The starting design was a nanobody set against a largely helical face of the Rho-GAP domain of Drosophila Rho GTPase-activating protein 100F.

Target sequence: ADLETVVNRESKNAPGSAPVPIVLRRCVEEVERRGLDIIGLYRLCGSATKKRLLREAFERNSRAVELTPEHVPDINVITGVLKDYLRELPEPLFTRCLFQMTVDALAVCLPDDPEGNAKLMLSILDCLPRANRATLVFLLDHLSLVVSNSERNKMSAQALATVMGPPLMLHSASAQPGADIDHAQPIAVLKYLLQIWPQPQ

Starting nanobody: EVQLVESGGGLVQAGGSLRLFCAASGFTVSNYVNAWLRQAPGKRREWVALIFPNGTLFYADSVKDRFTISRDNAKNTVSLQMNSLKPEDTAIYFCARPSPKEPGLWGQGTQVTVSS

Here is the predicted structure of the unmutated complex.
């Protein structure tokens, strides 16, 4: 199902909640609870079998899934589910139109106006549909927190953008590692966004 | 031959209006991002407004609600309507077609001076 449909269905049972898919919220919360200092976070892969089983559990009842270390000891399974969810959206989280706008905005950046460049890029994100924008803000807050822990987890903005840019911006098969498509633009856009994103408190 | 030619600059009193024009030749404006930028005396160059191929518009905070960028595809021009002008709007205004390759295509600029 598309993002808007999922978010609308899930908010029906919890009015006033942020319009972010439960799968993403649950995965991010667990990563922030115990994974921020894990070396290679988001870069390393967990068991494909355990990832598939966890995905199936989320499909059955997203609210009931147990993500504790007792049930899912390898955090890389959780980040794998998160990345697969993003890749498998019918349309990428950024949307095709907005992705192109962010690429164009990066090309117009002025070396002597970094504040103006940042305001332009952030203003473009306001053009996303409500569910996409809320979900993207939620994820960027999270990814910025991962970067702020880079001395321990070894995931710089460049490293994180390399693994997360394509899932956020490219359609399913094109977003896979080793796809026959140049990933330089989604990586550059996400790296820039992480560089300008407000630091977590 | 690819070029951009600005016109419409001049001297205006505060609160007044000016309209800048940018005539493009050698390419179709609706296929590219087109921009207005400005550089005030002693200051760094800053972006003012952009228009994307799909028609989406962006404005710097300092000019939002006072300036309007528009495109005339039949005449192959981009324009900037500037209303409620302030002395701090005094600058050389440039029309540009930004490019990943630097420098992009730029006009020579037109002076706008707003007196108090």
């Amino acid at each position: 199902a598309d993002l808007e449909t999922v978010v609308n269905r899930e908010s029906k049972n919890a009015p006033g909640s942020a319009p972010v898919p439960i799968v993403l919220r649950r995965c991010v919360e667990e990563v922030e609870r115990r994974g921020l200092d894990i070396i290679g976070l988001y870069r390393l892969c967990g068991s494909a079998t355990k990832k598939r089983l966890l995905r199936e559990a989320f499909e059955r009842n997203s609210r009931a899934v147990e993500l504790t270390p007792e049930h899912v000891p390898d955090i890389n399974v959780i980040t794998g589910v998160l990345k697969d969810y993003l890749r498998e959206l019918p349309e990428p989280l950024f949307t095709r139109c907005l992705f192109q706008m962010t690429v164009d905005a990066l090309a117009v950046c002025l070396p002597d106006d970094p504040e103006g460049n940042a305001k332009l890029m952030l203003s473009i994100l306001d053009c996303l549909p409500r569910a996409n924008r809320a979900t993207l803000v939620f994820l960027l807050d999270h990814l910025s927190l991962v970067v702020s822990n880079s001395e321990r987890n070894k995931m710089s903005a460049q490293a994180l953008a390399t693994v997360m840019g394509p899932p956020l911006m490219l359609h399913s098969a094109s977003a896979q590692p080793g796809a026959d498509i140049d990933h330089a633009q989604p990586i550059a856009v996400l790296k820039y966004l992480l560089q300008i994103w407000p630091q977590p408190q | 031959e690819v070029q951009l030619v600005e016109s419409g600059g001049g001297l205006v009193q505060a609160g007044g209006s000016l309209r800048l024009f940018c005539a493009a030749s050698g390419f179709t404006v609706s296929n590219y991002v087109n921009a207005w930028l400005r550089q005030a005396p002693g200051k760094r160059r800053e972006w003012v407004a952009l228009i994307f191929p799909n028609g989406t518009l962006f404005y710097a905070d300092s000019v939002k609600d006072r300036f309007t960028i528009s495109r005339d595809n039949a005449k192959n021009t981009v324009s900037l309507q500037m209303n409620s002008l302030k002395p701090e709007d005094t600058a050389i205004y440039f029309c540009a077609r930004p490019s990943p390759k630097e420098p992009g295509l730029w006009g020579q600029g037109t002076q706008v001076t707003v007196s108090s």

Numbering runs sequentially along each chain, not by an antibody scheme. The nanobody's CDR2 lay over a hydrophobic patch around the target's Met101, Leu120 and Ile124. CDR1 touched Asp104, CDR3 met Ala107 and Val108, and the framework reached the loop bearing Leu110 and Asp112. Both the structures and the changes in binding described here were predicted by computer, not measured at the bench.

The first step put tryptophan in place of Asn54 in CDR2, and predicted affinity was lower. The asparagine had only grazed the target's Cys97 and Met101, and the variant could not be placed reliably. This edge may not accommodate so large a ring.

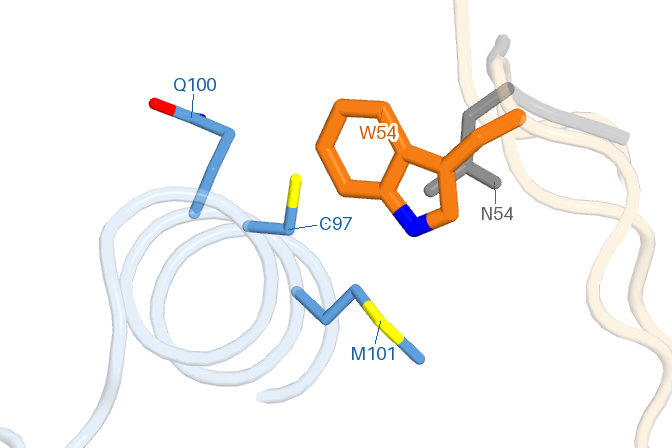
Tryptophan at 54 near Cys97, Gln100 and Met101, with the old side chain gray, the new one orange and target residues blue. Dashes in these pictures mark polar contacts in a single prediction; a bond that most other predictions lack is treated as absent in the text.

Phenylalanine in place of Leu50, with arginine in place of Phe58, ranked lower. Leu50 had rested on the target's Val108 and Leu120, while Phe58 spanned Met101, Leu120, Ser123, Ile124 and Cys127. No dependable pose emerged. Either crowding at 50 or a charge on that greasy surface could have been responsible.

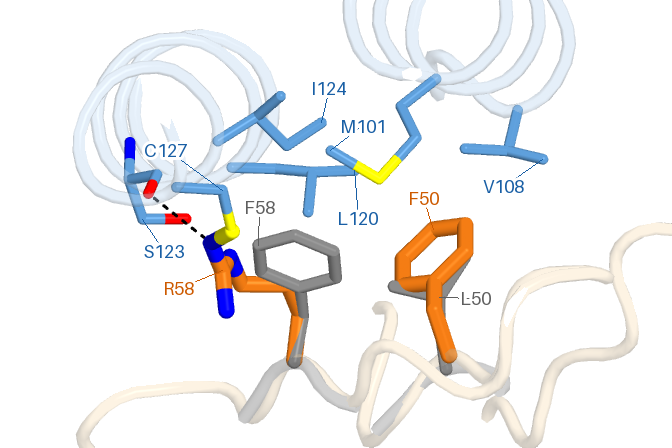
Phenylalanine at 50 and arginine at 58 among the target's Met101, Val108, Leu120 and Ile124.

Leucine in place of Phe52 was computed to be unfavorable. The ring had lain against the target's Met101 and Asp104, and without it the binding mode became uncertain. Since leucine is also hydrophobic, size or flatness probably mattered.

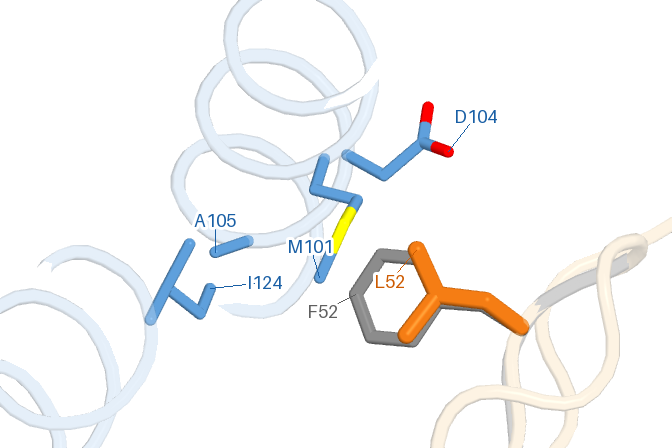
Leucine at 52, laid onto the earlier pose, near the target's Met101, Asp104 and Ile124.

Tyrosines in place of both Val33 and Phe58 were inferior by the score. Val33 had touched the target's Asp104, and Phe58 the hydrophobic patch. With no trustworthy pose, extra bulk at 33 could not be separated from the new hydroxyl at 58.

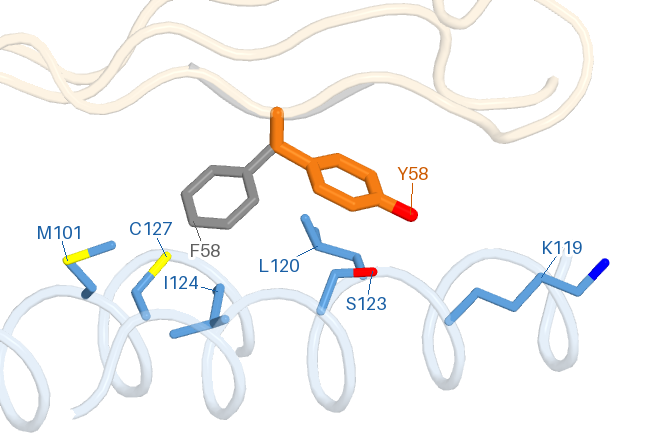
Tyrosine at 58, overlaid on the earlier pose, beside the target's Met101, Leu120 and Ile124.

In CDR3, tyrosine in place of Ser99 and leucine in place of Pro100 were predicted to diminish binding. The proline had leaned on the target's Ala107, which the serine only brushed. The variant had no clear placement, perhaps because the loop lost the proline's stiffness.

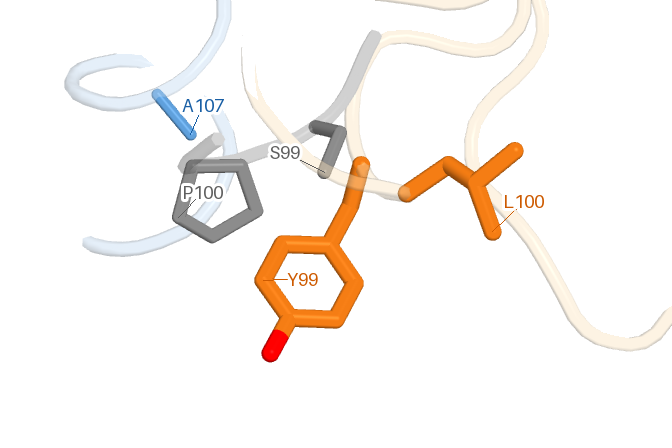
Tyrosine at 99 and leucine at 100, superimposed on the earlier pose, by the target's Ala107.

Valine in place of Phe58 left predicted affinity about unchanged and was not kept. Valine reached only the target's Leu120, but Phe52 picked up Ile124, and the nanobody's Arg44 formed a hydrogen bond to the backbone of Asp112. These gains may have offset the lost ring.

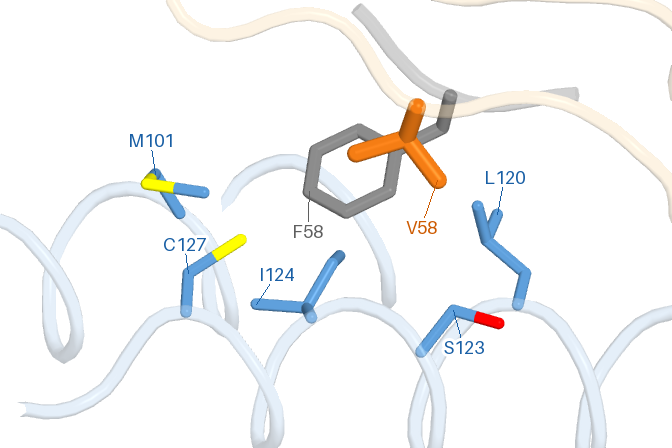
Valine at 58 facing the target's Met101, Leu120, Ser123, Ile124 and Cys127.

Tyrosine in place of Gly104 in CDR3 was predicted to boost binding, and this became the best design so far. Glycine had made no lasting contact, whereas the tyrosine settled against the target's Val108, probably covering exposed nonpolar surface. Elsewhere, the nanobody's Asp61 gained a salt bridge with Lys119, Pro98 reached Ala107, and Pro100 reached Val103.

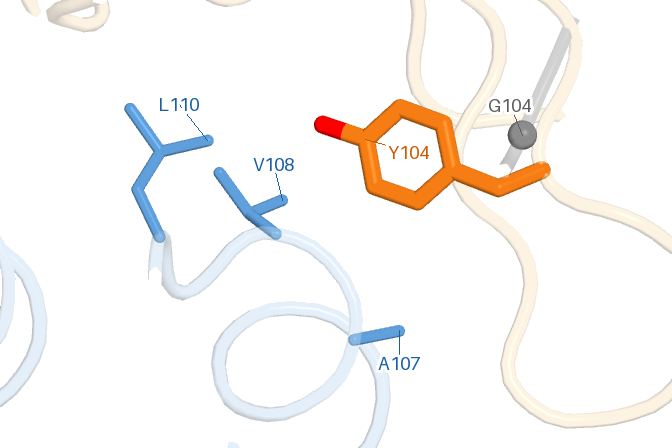
Tyrosine at the nanobody's position 104 beside the target's Ala107, Val108 and Leu110.

On that background, histidine in place of Phe52 ranked far lower. The phenylalanine had been resting on the target's Met101, and the variant gave no credible pose. Histidine is flat but smaller and more polar, so a ring alone was apparently not enough.

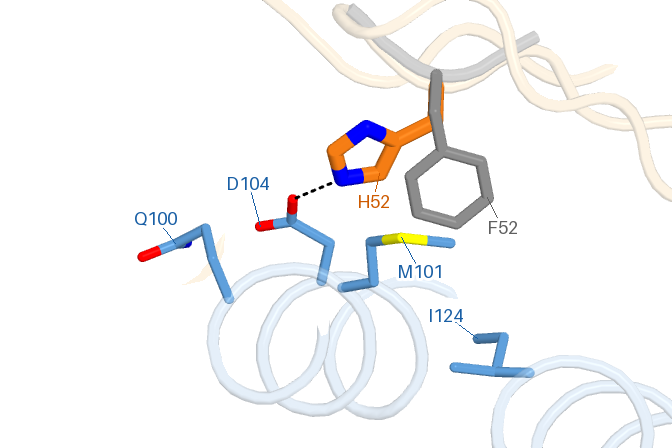
Histidine at 52 near the target's Gln100, Met101, Asp104 and Ile124.

Asparagine in place of Thr28 in CDR1 was roughly neutral by the score and was set aside. Neither side chain made steady contact with the target, which probably explains the indifference.

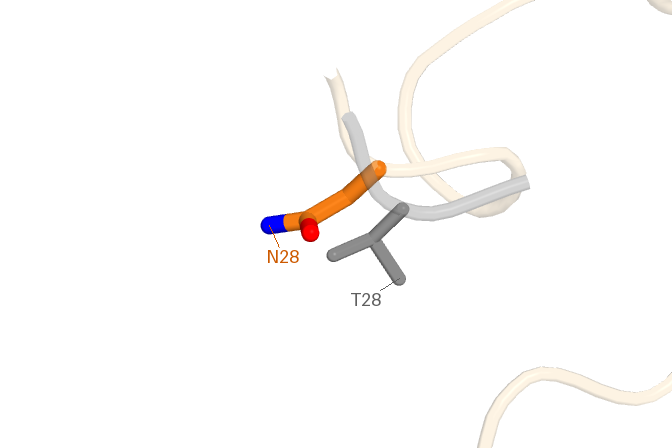
Asparagine at 28, with no target residue close enough to draw.

Phenylalanines in place of Leu50 and Pro100 were computed to be strongly unfavorable. The leucine had fitted against the target's Val108 and Leu120, and the proline against Val103 and Ala107. The complex could no longer be modelled with confidence; either ring may have been too bulky.

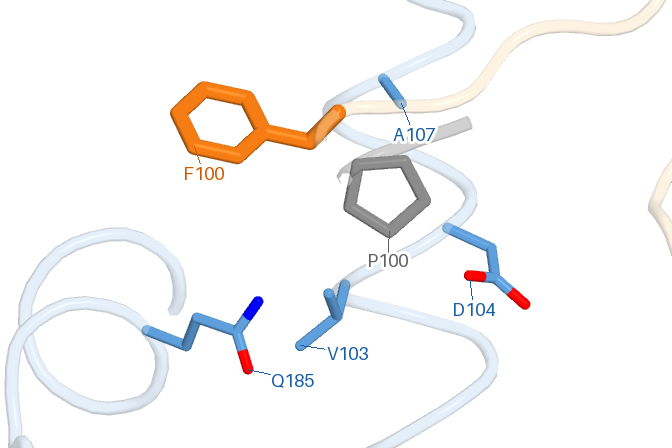
Phenylalanine at 100, laid onto the earlier pose, near the target's Val103, Asp104 and Ala107.

With tyrosine in place of Phe58 and proline in place of Tyr104, predicted affinity was much lower. The pose was unresolved. Proline removed the ring that had covered the target's Val108, while tyrosine brought a hydroxyl to the patch around Leu120 and Ile124. Either could have been costly.

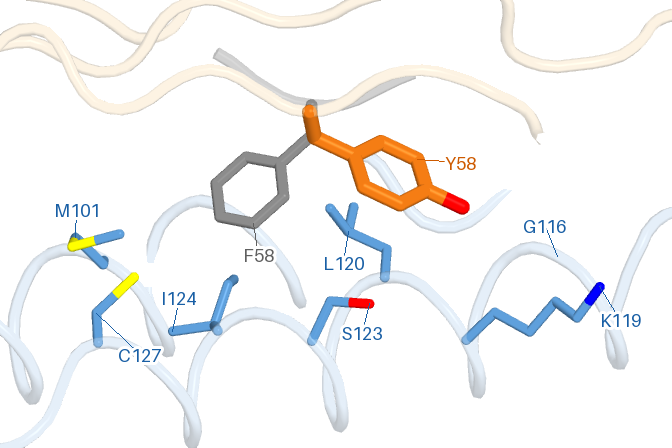
Tyrosine at 58 among the target's Met101, Lys119, Leu120, Ser123 and Ile124.

Valine in place of Phe52, with aspartate in place of Asn54, was far inferior by the score. Both original residues had met the target's Met101, the asparagine only lightly, and no firm pose remained. This fitted the earlier losses at 52, although the added charge may have contributed.

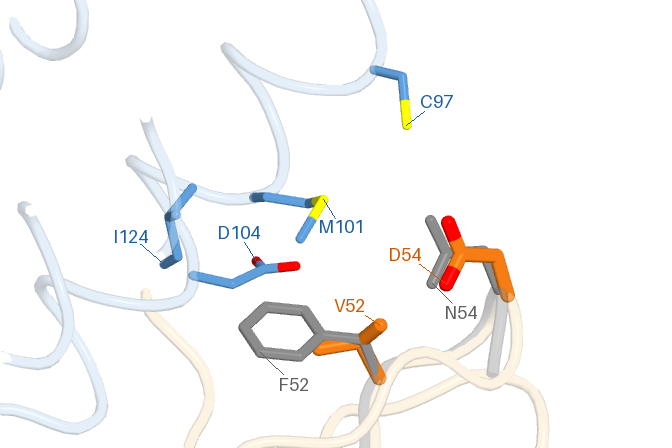
Valine at 52 and aspartate at 54, overlaid on the earlier pose, near the target's Cys97, Met101 and Asp104.

Asparagine in place of Thr28, now with phenylalanine in place of Thr56, ranked higher, and both were carried forward with Tyr104. Asn28 still made no steady contact and had been neutral alone, so the gain probably came from Phe56. Threonine had touched only the target's Met101; the ring also covered Ile124 and Cys127. Its neighbors rearranged: Phe52 gained Leu120 and Ile124, Phe58 gave up Met101 and Ile124, and framework Trp47 moved from Leu120 to Leu110.

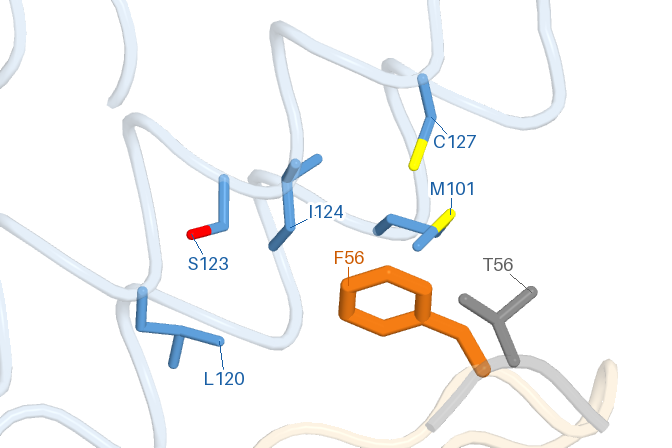
Phenylalanine at 56 beside the target's Met101, Ile124 and Cys127.

Against this new best design, glutamate in place of Phe58 and leucine in place of Pro100 were predicted to diminish binding sharply. Phe58 had lain along the target's Lys119, Leu120 and Ser123, and Pro100 on Val103 and Ala107. No convincing pose was found, so the nearby lysine apparently did not make up for a charge beside Leu120, the lost proline, or both.

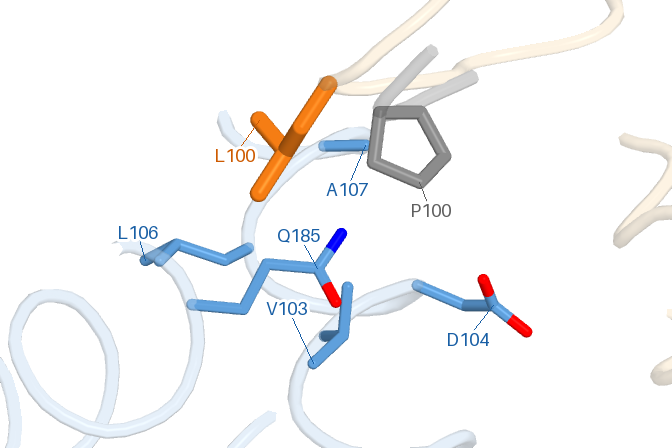
Leucine at 100 near the target's Val103, Asp104, Leu106 and Ala107.

Glycine in place of Val33, with phenylalanine in place of Pro98, was computed to be highly favorable, and both were kept. Position 33 lost its contact with the target's Asp104, but Phe98 spread across Asp104, Ala107 and Val108, where proline had touched only Val108. Phe52 gained Ala105, Pro53 met Asp104 and Trp47 returned to Leu120, while a few other contacts lapsed. Glycine may have made room for the ring, but neither change was tried alone.

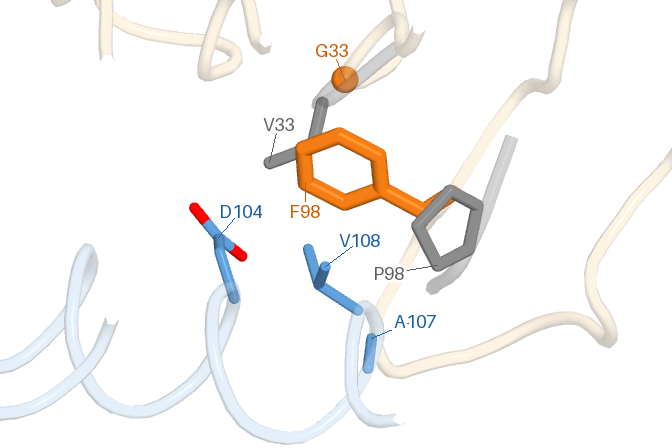
Glycine at 33 and phenylalanine at 98 by the target's Asp104, Ala107 and Val108.

That design was the best overall, ranking far higher than the start and with a confidently predicted interface. It carried Asn28, Gly33, Phe56, Phe98 and Tyr104.

Final nanobody: EVQLVESGGGLVQAGGSLRLFCAASGFNVSNYGNAWLRQAPGKRREWVALIFPNGFLFYADSVKDRFTISRDNAKNTVSLQMNSLKPEDTAIYFCARFSPKEPYLWGQGTQVTVSS

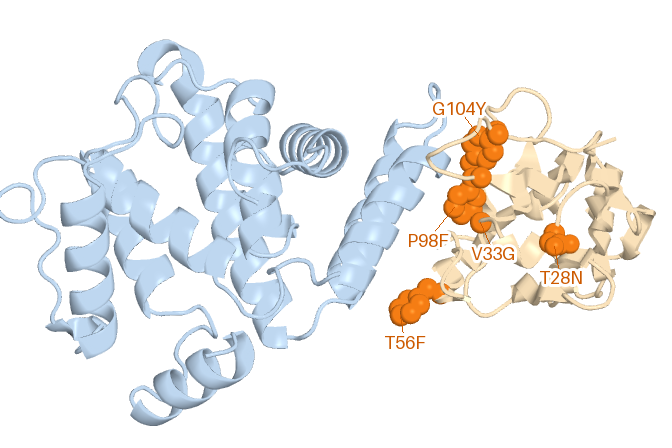
The final complex, with the target pale blue, the nanobody pale orange and side chains that differ from the start as orange spheres.

For this target, the predictions favor broad hydrophobic coverage of two neighboring areas. The patch around Met101, Leu120, Ile124 and Cys127 suits phenylalanine at nanobody positions 52 and 56, and a nonpolar residue at 58, where valine also served. The stretch from the target's Asp104 to Leu110 suits Phe98, paired with Gly33, and Tyr104, which finally also hydrogen-bonded to the backbone of Val108. Trp47 and Leu50 bridge the two areas, while Asp61 pairs with the target's Lys119.

The predictions argue against smaller or more polar residues at 52 and tryptophan at 54. Less certainly, since these came only in combinations, they discourage a charge or hydroxyl at 58, a ring at 50, and replacing Pro100.